# Mutating a minibinder against a PLP-dependent transferase

The target is a PLP-dependent transferase from *Paratractidigestivibacter faecalis*.

Target sequence: MGAPSNNAAQFGPLVAVAAGGPPLDRLAELAESMPAGEWRARSDAAQAVACYLACHPRVAAVRYPGLTSDPDYQRASSTLRCGFGPWVDVCPAGGEKPGWLRLDVTDADASAWVYRLEELLAER

Starting binder sequence: SREILEKKLEAAEKLNKVLLEQPGGMKRALKSLKEQMEKLKKEIKESGDKELMERIEALIEEHDKNN

Predicted starting complex, target first:
Amino acid sequence: MGAPSNNAAQFGPLVAVAAGGPPLDRLAELAESMPAGEWRARSDAAQAVACYLACHPRVAAVRYPGLTSDPDYQRASSTLRCGFGPWVDVCPAGGEKPGWLRLDVTDADASAWVYRLEELLAER
Amino acid sequence: SREILEKKLEAAEKLNKVLLEQPGGMKRALKSLKEQMEKLKKEIKESGDKELMERIEALIEEHDKNN
Repeated sequence: MGAPSNNAAQFGPLVAVAAGGPPLDRLAELAESMPAGEWRARSDAAQAVACYLACHPRVAAVRYPGLTSDPDYQRASSTLRCGFGPWVDVCPAGGEKPGWLRLDVTDADASAWVYRLEELLAER
Repeated sequence: SREILEKKLEAAEKLNKVLLEQPGGMKRALKSLKEQMEKLKKEIKESGDKELMERIEALIEEHDKNN
């Protein structure tokens, strides 16, 4: 990632977002817009991906409301149901003043996401 | 292809390790990972690759022993 010559090609599925983490009000709206089984499955995968990214040496920071260390964890626990949603925000290490990037976990296969992210992060 | 299956297996191995190291456990995430490992096992079985089959079976056994 790290914002090299072509951000879209080098960041793949990641989209630039504002700081502050996944917004809980928009997550609540999203949860109502999809089947409960889909929300649960995508939330479970996002939780796993967030844990992986939080431990990765090429990642400076992660925002995911399902991480107990996240500033929004307590509020998210009381306002979201059946999962913390499919959005994981990441700040890659080692780049120029990089902003926050959001991964939308559209597929419940967390290991497939890890495979893709390993390749993207190794390119730095 | 075998290369893609091997990379998927490596990713599952990394994820299993990270999740098992979390204090308090990640029961739902680990359950979700188990489902994906079983799907990957089916793909490996269809490929006929015995070495990858041994690896995915060992991974599932490790996962099940710790859960």

All structures and outcomes below are a model's predictions, plausible but untested by experiment.

## 1. L15F

Leu15, on the binder's first helix, rests against the target's Ala48, Ala110 and Val114. With phenylalanine here, computed binding goes down sharply, and the starting design remains the incumbent. The model cannot settle on a bound arrangement, perhaps because the rigid ring fits this hydrophobic patch less well than leucine.

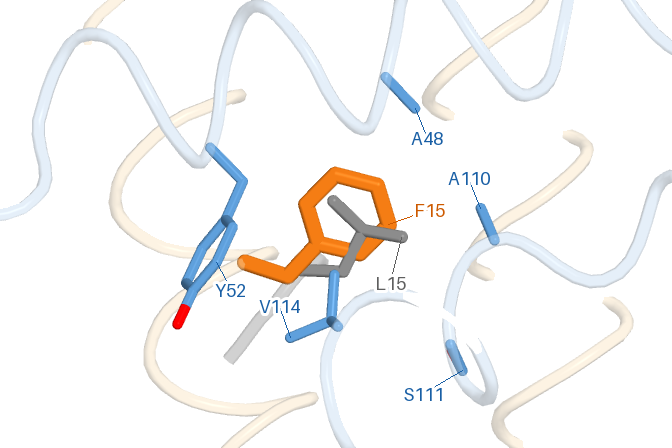
L15F near target Ala48, Ala110 and Val114, with the old side chain gray, the new one orange and target residues blue. Throughout, dashed lines are the polar contacts of just the one model drawn; only those that persist from model to model count as bonds in the text.

## 2. I4T and E43M

Neither Ile4 on the binder's first helix nor Glu43 on its second has a lasting contact with the target. The pair of mutations is predicted to be helpful, and this mutant becomes the incumbent. Thr4 and Met43 do not engage the target either, so their contacts leave the gain unexplained.

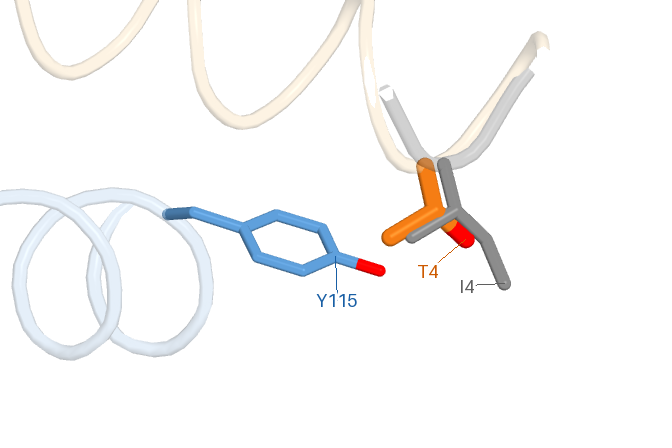
I4T, shown with target Tyr115.

## 3. L15F and L19F

L15F returns with a second phenylalanine at binder Leu19, which lies against target Ala48 and Cys51. Predicted affinity is far lower than the incumbent's, and no reliable complex emerges. L15F was damaging alone and could account for this, so little is learned about Phe19.

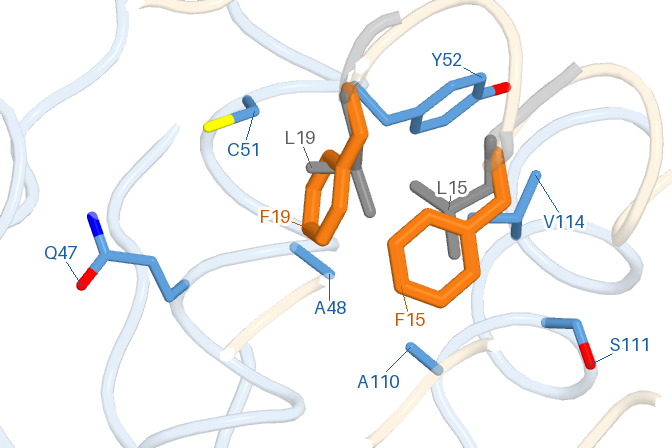
L15F and L19F overlaid on the incumbent's pose, near target Ala48, Cys51 and Val114.

## 4. M26E and L33V

Met26, in a binder loop, contacts target Gln47 and Cys51, while binder Leu33 only grazes target Ser111. The calculation strongly disfavors this mutant.

Glu26 hydrogen-bonds to Gln47 but leaves Cys51, Val33 brushes target Ala110, and binder Arg28 stops packing against target Asp44. The new hydrogen bond may not repay the lost packing, though either mutation could be responsible.

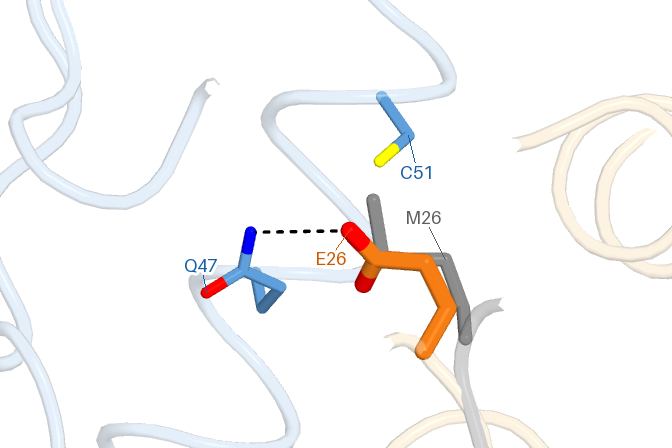
M26E beside target Gln47 and Cys51.

## 5. A11M and Q36V

In the incumbent, Ala11 nestles against target Ser111, Val114 and Tyr115, and Gln36 meets target Asp109. Replacing both is predicted to be very harmful, leaving the binder without a dependable placement. Methionine may be too long for alanine's space, and valine is a poor partner for an aspartate, but the effects cannot be separated.

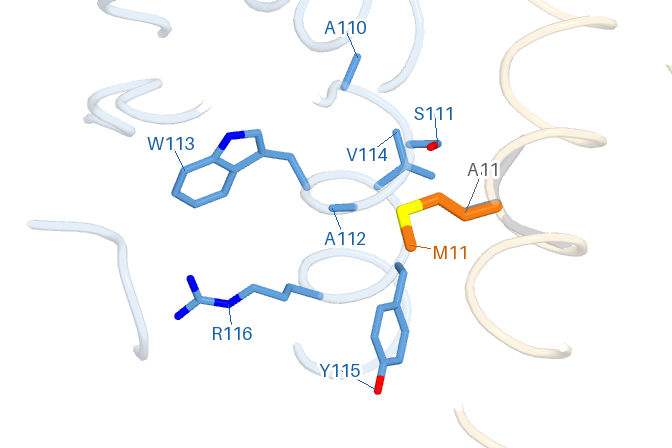
A11M overlaid on the incumbent's pose, near target Ser111, Val114 and Tyr115.

## 6. L15Q and R28G

Glutamine replaces binder Leu15 on its hydrophobic patch. Glycine replaces binder Arg28, which forms a salt bridge with target Asp44 while lying near the like-charged target Arg40. Computed binding drops steeply, and the docking becomes uncertain.

Either mutation could be costly: an amide is hard to bury among nonpolar groups, and glycine both removes the salt bridge and tends to loosen a helix.

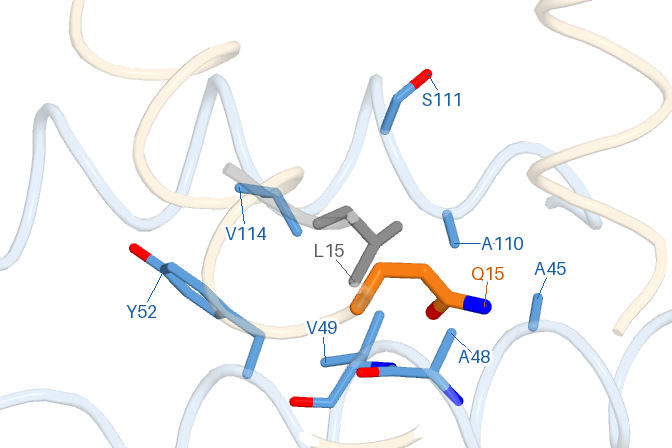
L15Q overlaid on the incumbent's pose, among target Ala48, Ala110 and Val114.

## 7. K7R and A11I

Binder Lys7 and Ala11 both lean on target Tyr115, with Ala11 also meeting Ser111 and Val114. The mutant's predicted affinity is much lower, and its contacts cannot be assigned with confidence. Because arginine keeps lysine's charge, crowding by the branched isoleucine is the likelier cause, although it is not tested alone.

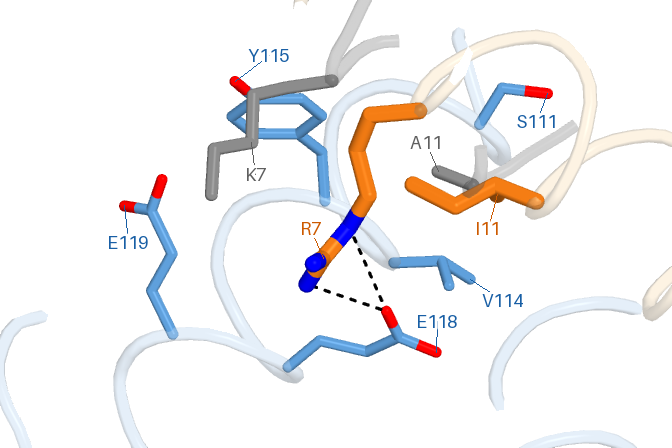
K7R and A11I, with target Ser111, Val114, Tyr115 and Glu118.

## 8. L19Y and R28P

These mutations replace binder Leu19, next to target Ala48 and Cys51, and binder Arg28, the partner of target Asp44. Together they are heavily disfavored, with no convincing bound structure. Proline lacks the backbone NH that a helix uses for hydrogen bonding and may distort the second helix, while tyrosine may overfill leucine's site.

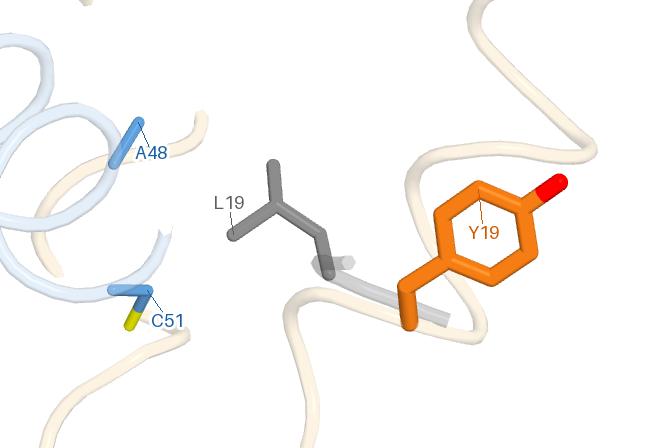
L19Y overlaid on the incumbent's pose, beside target Ala48 and Cys51.

## 9. S32D

Ser32, on the binder's second helix, makes only glancing contact with target Asp44 and Ala108. Aspartate here is predicted to be very harmful, and the model no longer places the binder reliably. A larger, negative side chain probably crowds this spot and repels Asp44. Even a residue with little contact can have little freedom to change.

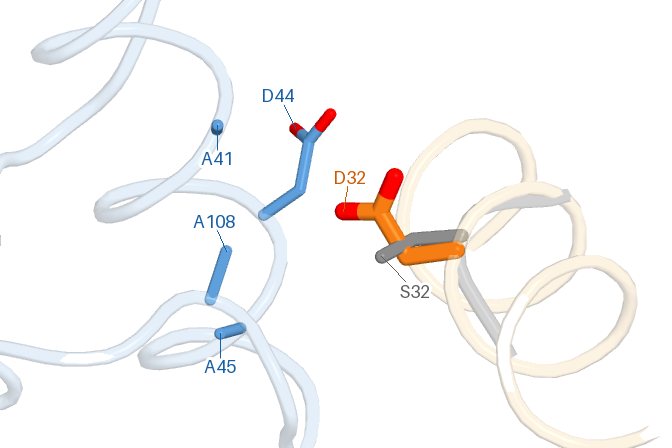
S32D overlaid on the incumbent's pose, near target Asp44 and Ala108.

## 10. A11G and Q36F

Binder Ala11 loses the methyl group that meets target Ser111, Val114 and Tyr115, and binder Gln36, beside target Asp109, becomes aromatic. Computed binding falls a long way, and no well-defined complex results. Glycine may sacrifice both packing and helix stability, or phenylalanine may sit badly beside the carboxylate.

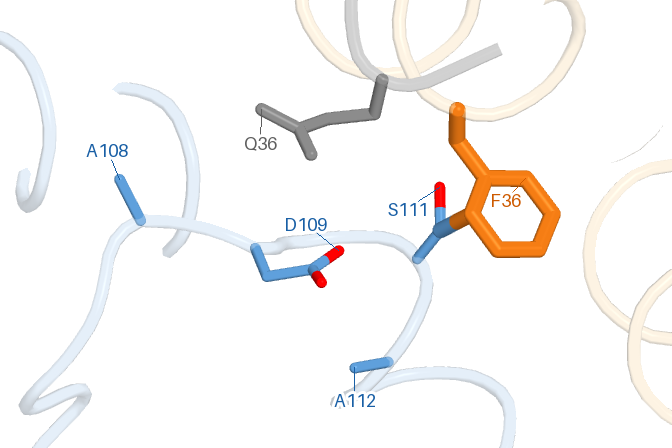
Q36F near target Ala108, Asp109 and Ser111.

## 11. L19M and Q36H

Methionine takes over from binder Leu19 at target Ala48 and Cys51, and histidine from binder Gln36 at target Asp109. Predicted affinity is lower, so the incumbent stays.

His36 still meets Asp109, but Met19 keeps only Ala48. Binder Leu15 gains target Ser111, while binder Arg28 and Ala29 lose their packing against target Asp44 and Ala48, respectively. This suggests that the second helix sits less snugly, through either mutation or both.

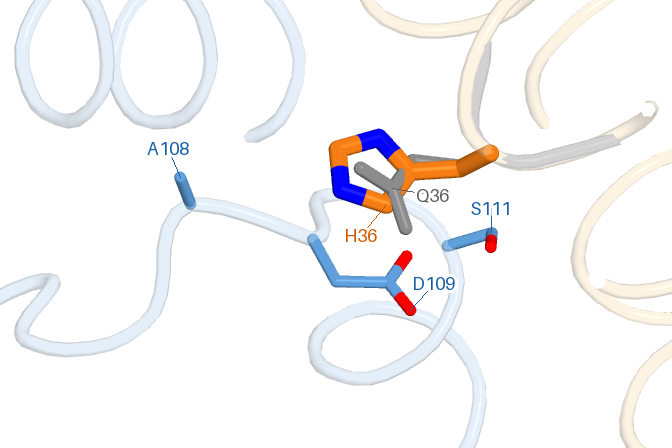
Q36H with target Ala108, Asp109 and Ser111.

## 12. L15R and S32E

Charges enter at binder Leu15, which faces target Ala48, Ala110 and Val114, and at binder Ser32, which skims target Asp44 and Ala108. The calculation strongly disfavors the pair and yields no trustworthy binding geometry. Arginine is probably costly to bury in the nonpolar patch, and glutamate may repeat the difficulty of S32D.

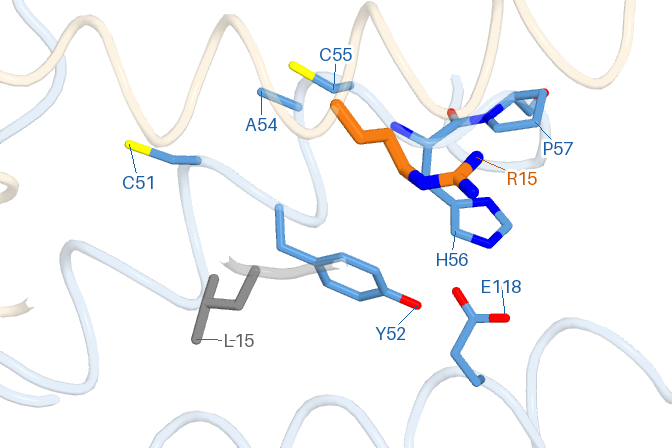
L15R overlaid on the incumbent's pose, with target Cys51, Tyr52, Cys55 and Glu118.

## 13. K7E and L15M

Binder Lys7, against target Tyr115, reverses its charge, while binder Leu15 becomes a more flexible hydrophobic residue on the same patch. Computed binding goes far down, and the binder's position is left unresolved. Glu7 may be repelled by the target's nearby Glu118 and Glu119, or methionine may fail to reproduce leucine's fit.

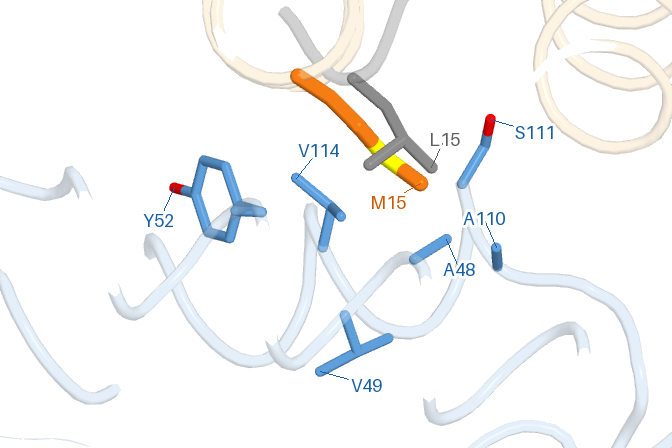
L15M among target Ala48, Ala110 and Val114.

## 14. K7M

This time binder Lys7, lying along target Tyr115, changes alone to an uncharged side chain of similar length. Predicted affinity is much lower. Met7 keeps the Tyr115 contact and also reaches target Glu119, so lost packing is an unlikely explanation. Lysine's positive charge may matter near this acidic stretch even without a salt bridge.

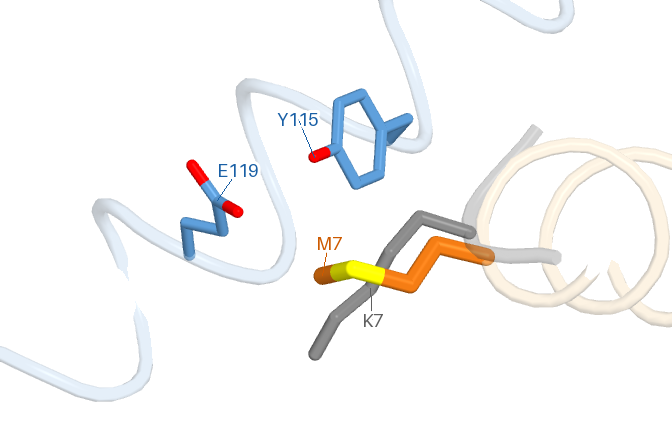
K7M beside target Tyr115 and Glu119.

## 15. L20F and E21A

Leu20 and Glu21 sit at the end of the binder's first helix, and neither touches the target consistently. The calculation favors the mutant, which becomes the incumbent and retains I4T and E43M.

Phe20 and Ala21 also stay off the target, but binder Leu15 picks up target Ser111. A small change in how the helix sits is possible, though the contacts give no direct explanation and neither mutation can take sole credit.

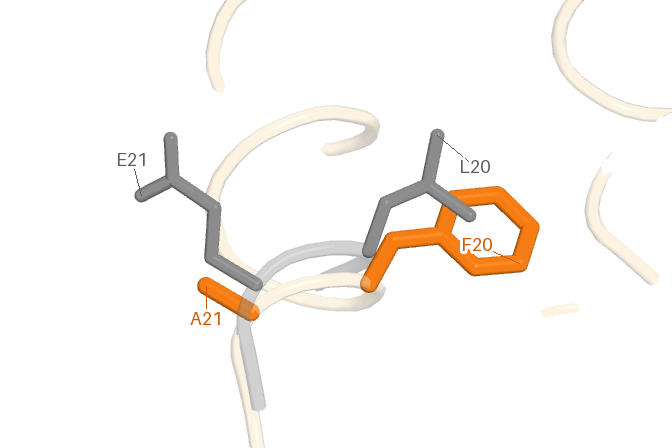
L20F and E21A, with no target residue near enough to be drawn.

## 16. V18M

The incumbent's Val18 fits against target Cys51, Tyr52 and Cys55. Methionine here is predicted to be highly harmful. It keeps Tyr52 and Cys55 but loses Cys51, and binder Lys14 no longer packs against target Glu118. The longer side chain may nudge the helix away from a surface that compact valine suits.

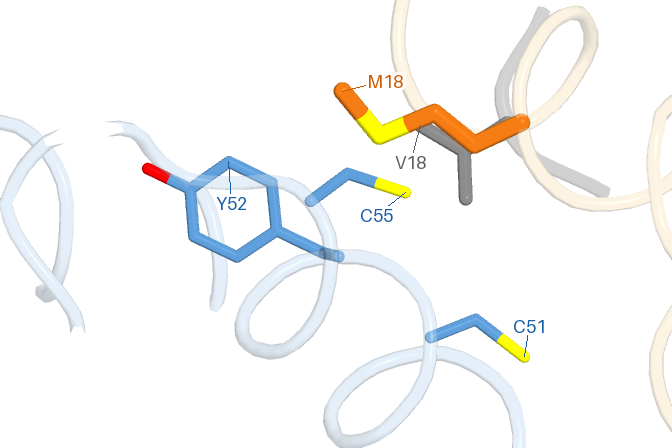
V18M against target Cys51, Tyr52 and Cys55.

## 17. K8R and S32T

In the incumbent, Lys8 forms a salt bridge with target Asp109, and Ser32 lightly touches target Asp44 and Ala108. Each changes to a close chemical relative, and computed binding goes down sharply.

Arg8 and Thr32 keep those contacts, while binder Leu15 loses target Ser111. So small a difference hardly explains the drop, although threonine's extra methyl group and weaker preference for helices might contribute.

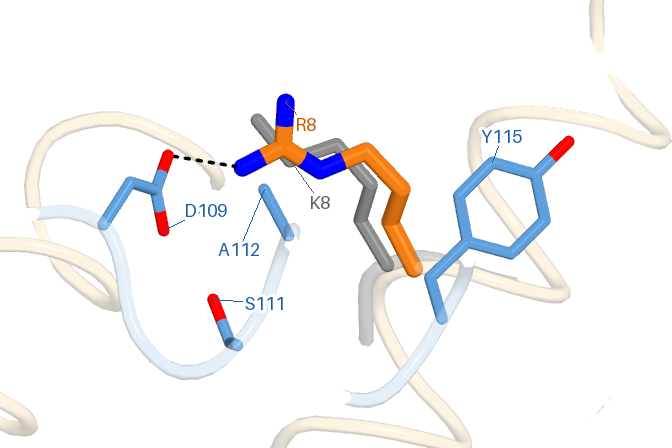
K8R near target Asp109, Ser111 and Ala112.

## 18. K8H

Binder Lys8, the salt-bridge partner of target Asp109, now becomes histidine. Predicted affinity is higher, making this mutant the incumbent.

His8 hydrogen-bonds to target Asp109, Ser111 and the backbone of Ala112, and rests against Ser111 and Ala112. Binder Ala11 and Leu15 give up their contacts with Ser111. A compact ring that can both donate and accept hydrogen bonds probably suits this junction of loop and helix better than a long, flexible charged chain.

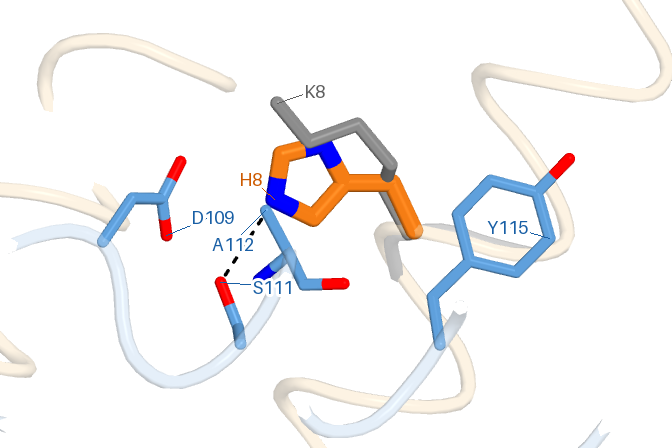
K8H near target Asp109, Ser111 and Ala112.

## What this target wants from a binder

The best design overall carries I4T, K8H, L20F, E21A and E43M. Its predicted affinity is far higher than the starting design's, and its interface is modelled with confidence.

Final binder sequence: SRETLEKHLEAAEKLNKVLFAQPGGMKRALKSLKEQMEKLKKMIKESGDKELMERIEALIEEHDKNN

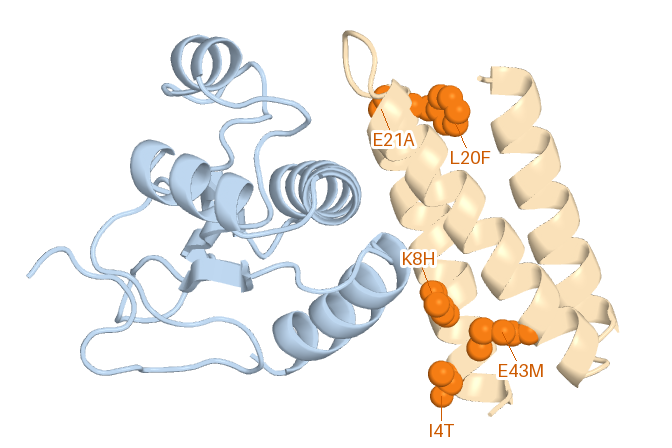
The whole final complex, with the target pale blue, the binder pale orange and side chains that differ from the start as orange spheres.

The predictions favor a closely fitted aliphatic face on the binder's first helix. Ala11 meets target Val114 and Tyr115, Leu15 covers target Ala48, Ala110 and Val114, and Val18 and Leu19 together cover target Ala48, Cys51 and Cys55. The binder's loop extends this surface, with Gln22 and Met26 on target Cys51.

Around that core, they favor histidine at binder position 8, hydrogen-bonded to target Asp109, Ser111 and Ala112, and lysine at position 7 against target Tyr115. The best design also keeps salt bridges from Lys14 to target Glu118 and from Arg28 to target Asp44. Its second helix adds Ala29 against target Gln47 and Ala48, a small neutral Ser32, and Gln36 beside target Asp109.

The clearest things to avoid, each disfavored as a single mutation, are phenylalanine at binder position 15, methionine at 7 or 18, and aspartate at 32. Paired mutations argue less directly against resizing Ala11, making Leu15 or Met26 polar, replacing Leu19 or Gln36, and putting helix breakers at 28. Beyond His8, the predictions favor leaving the contact face intact and seeking gains at positions that do not touch the target.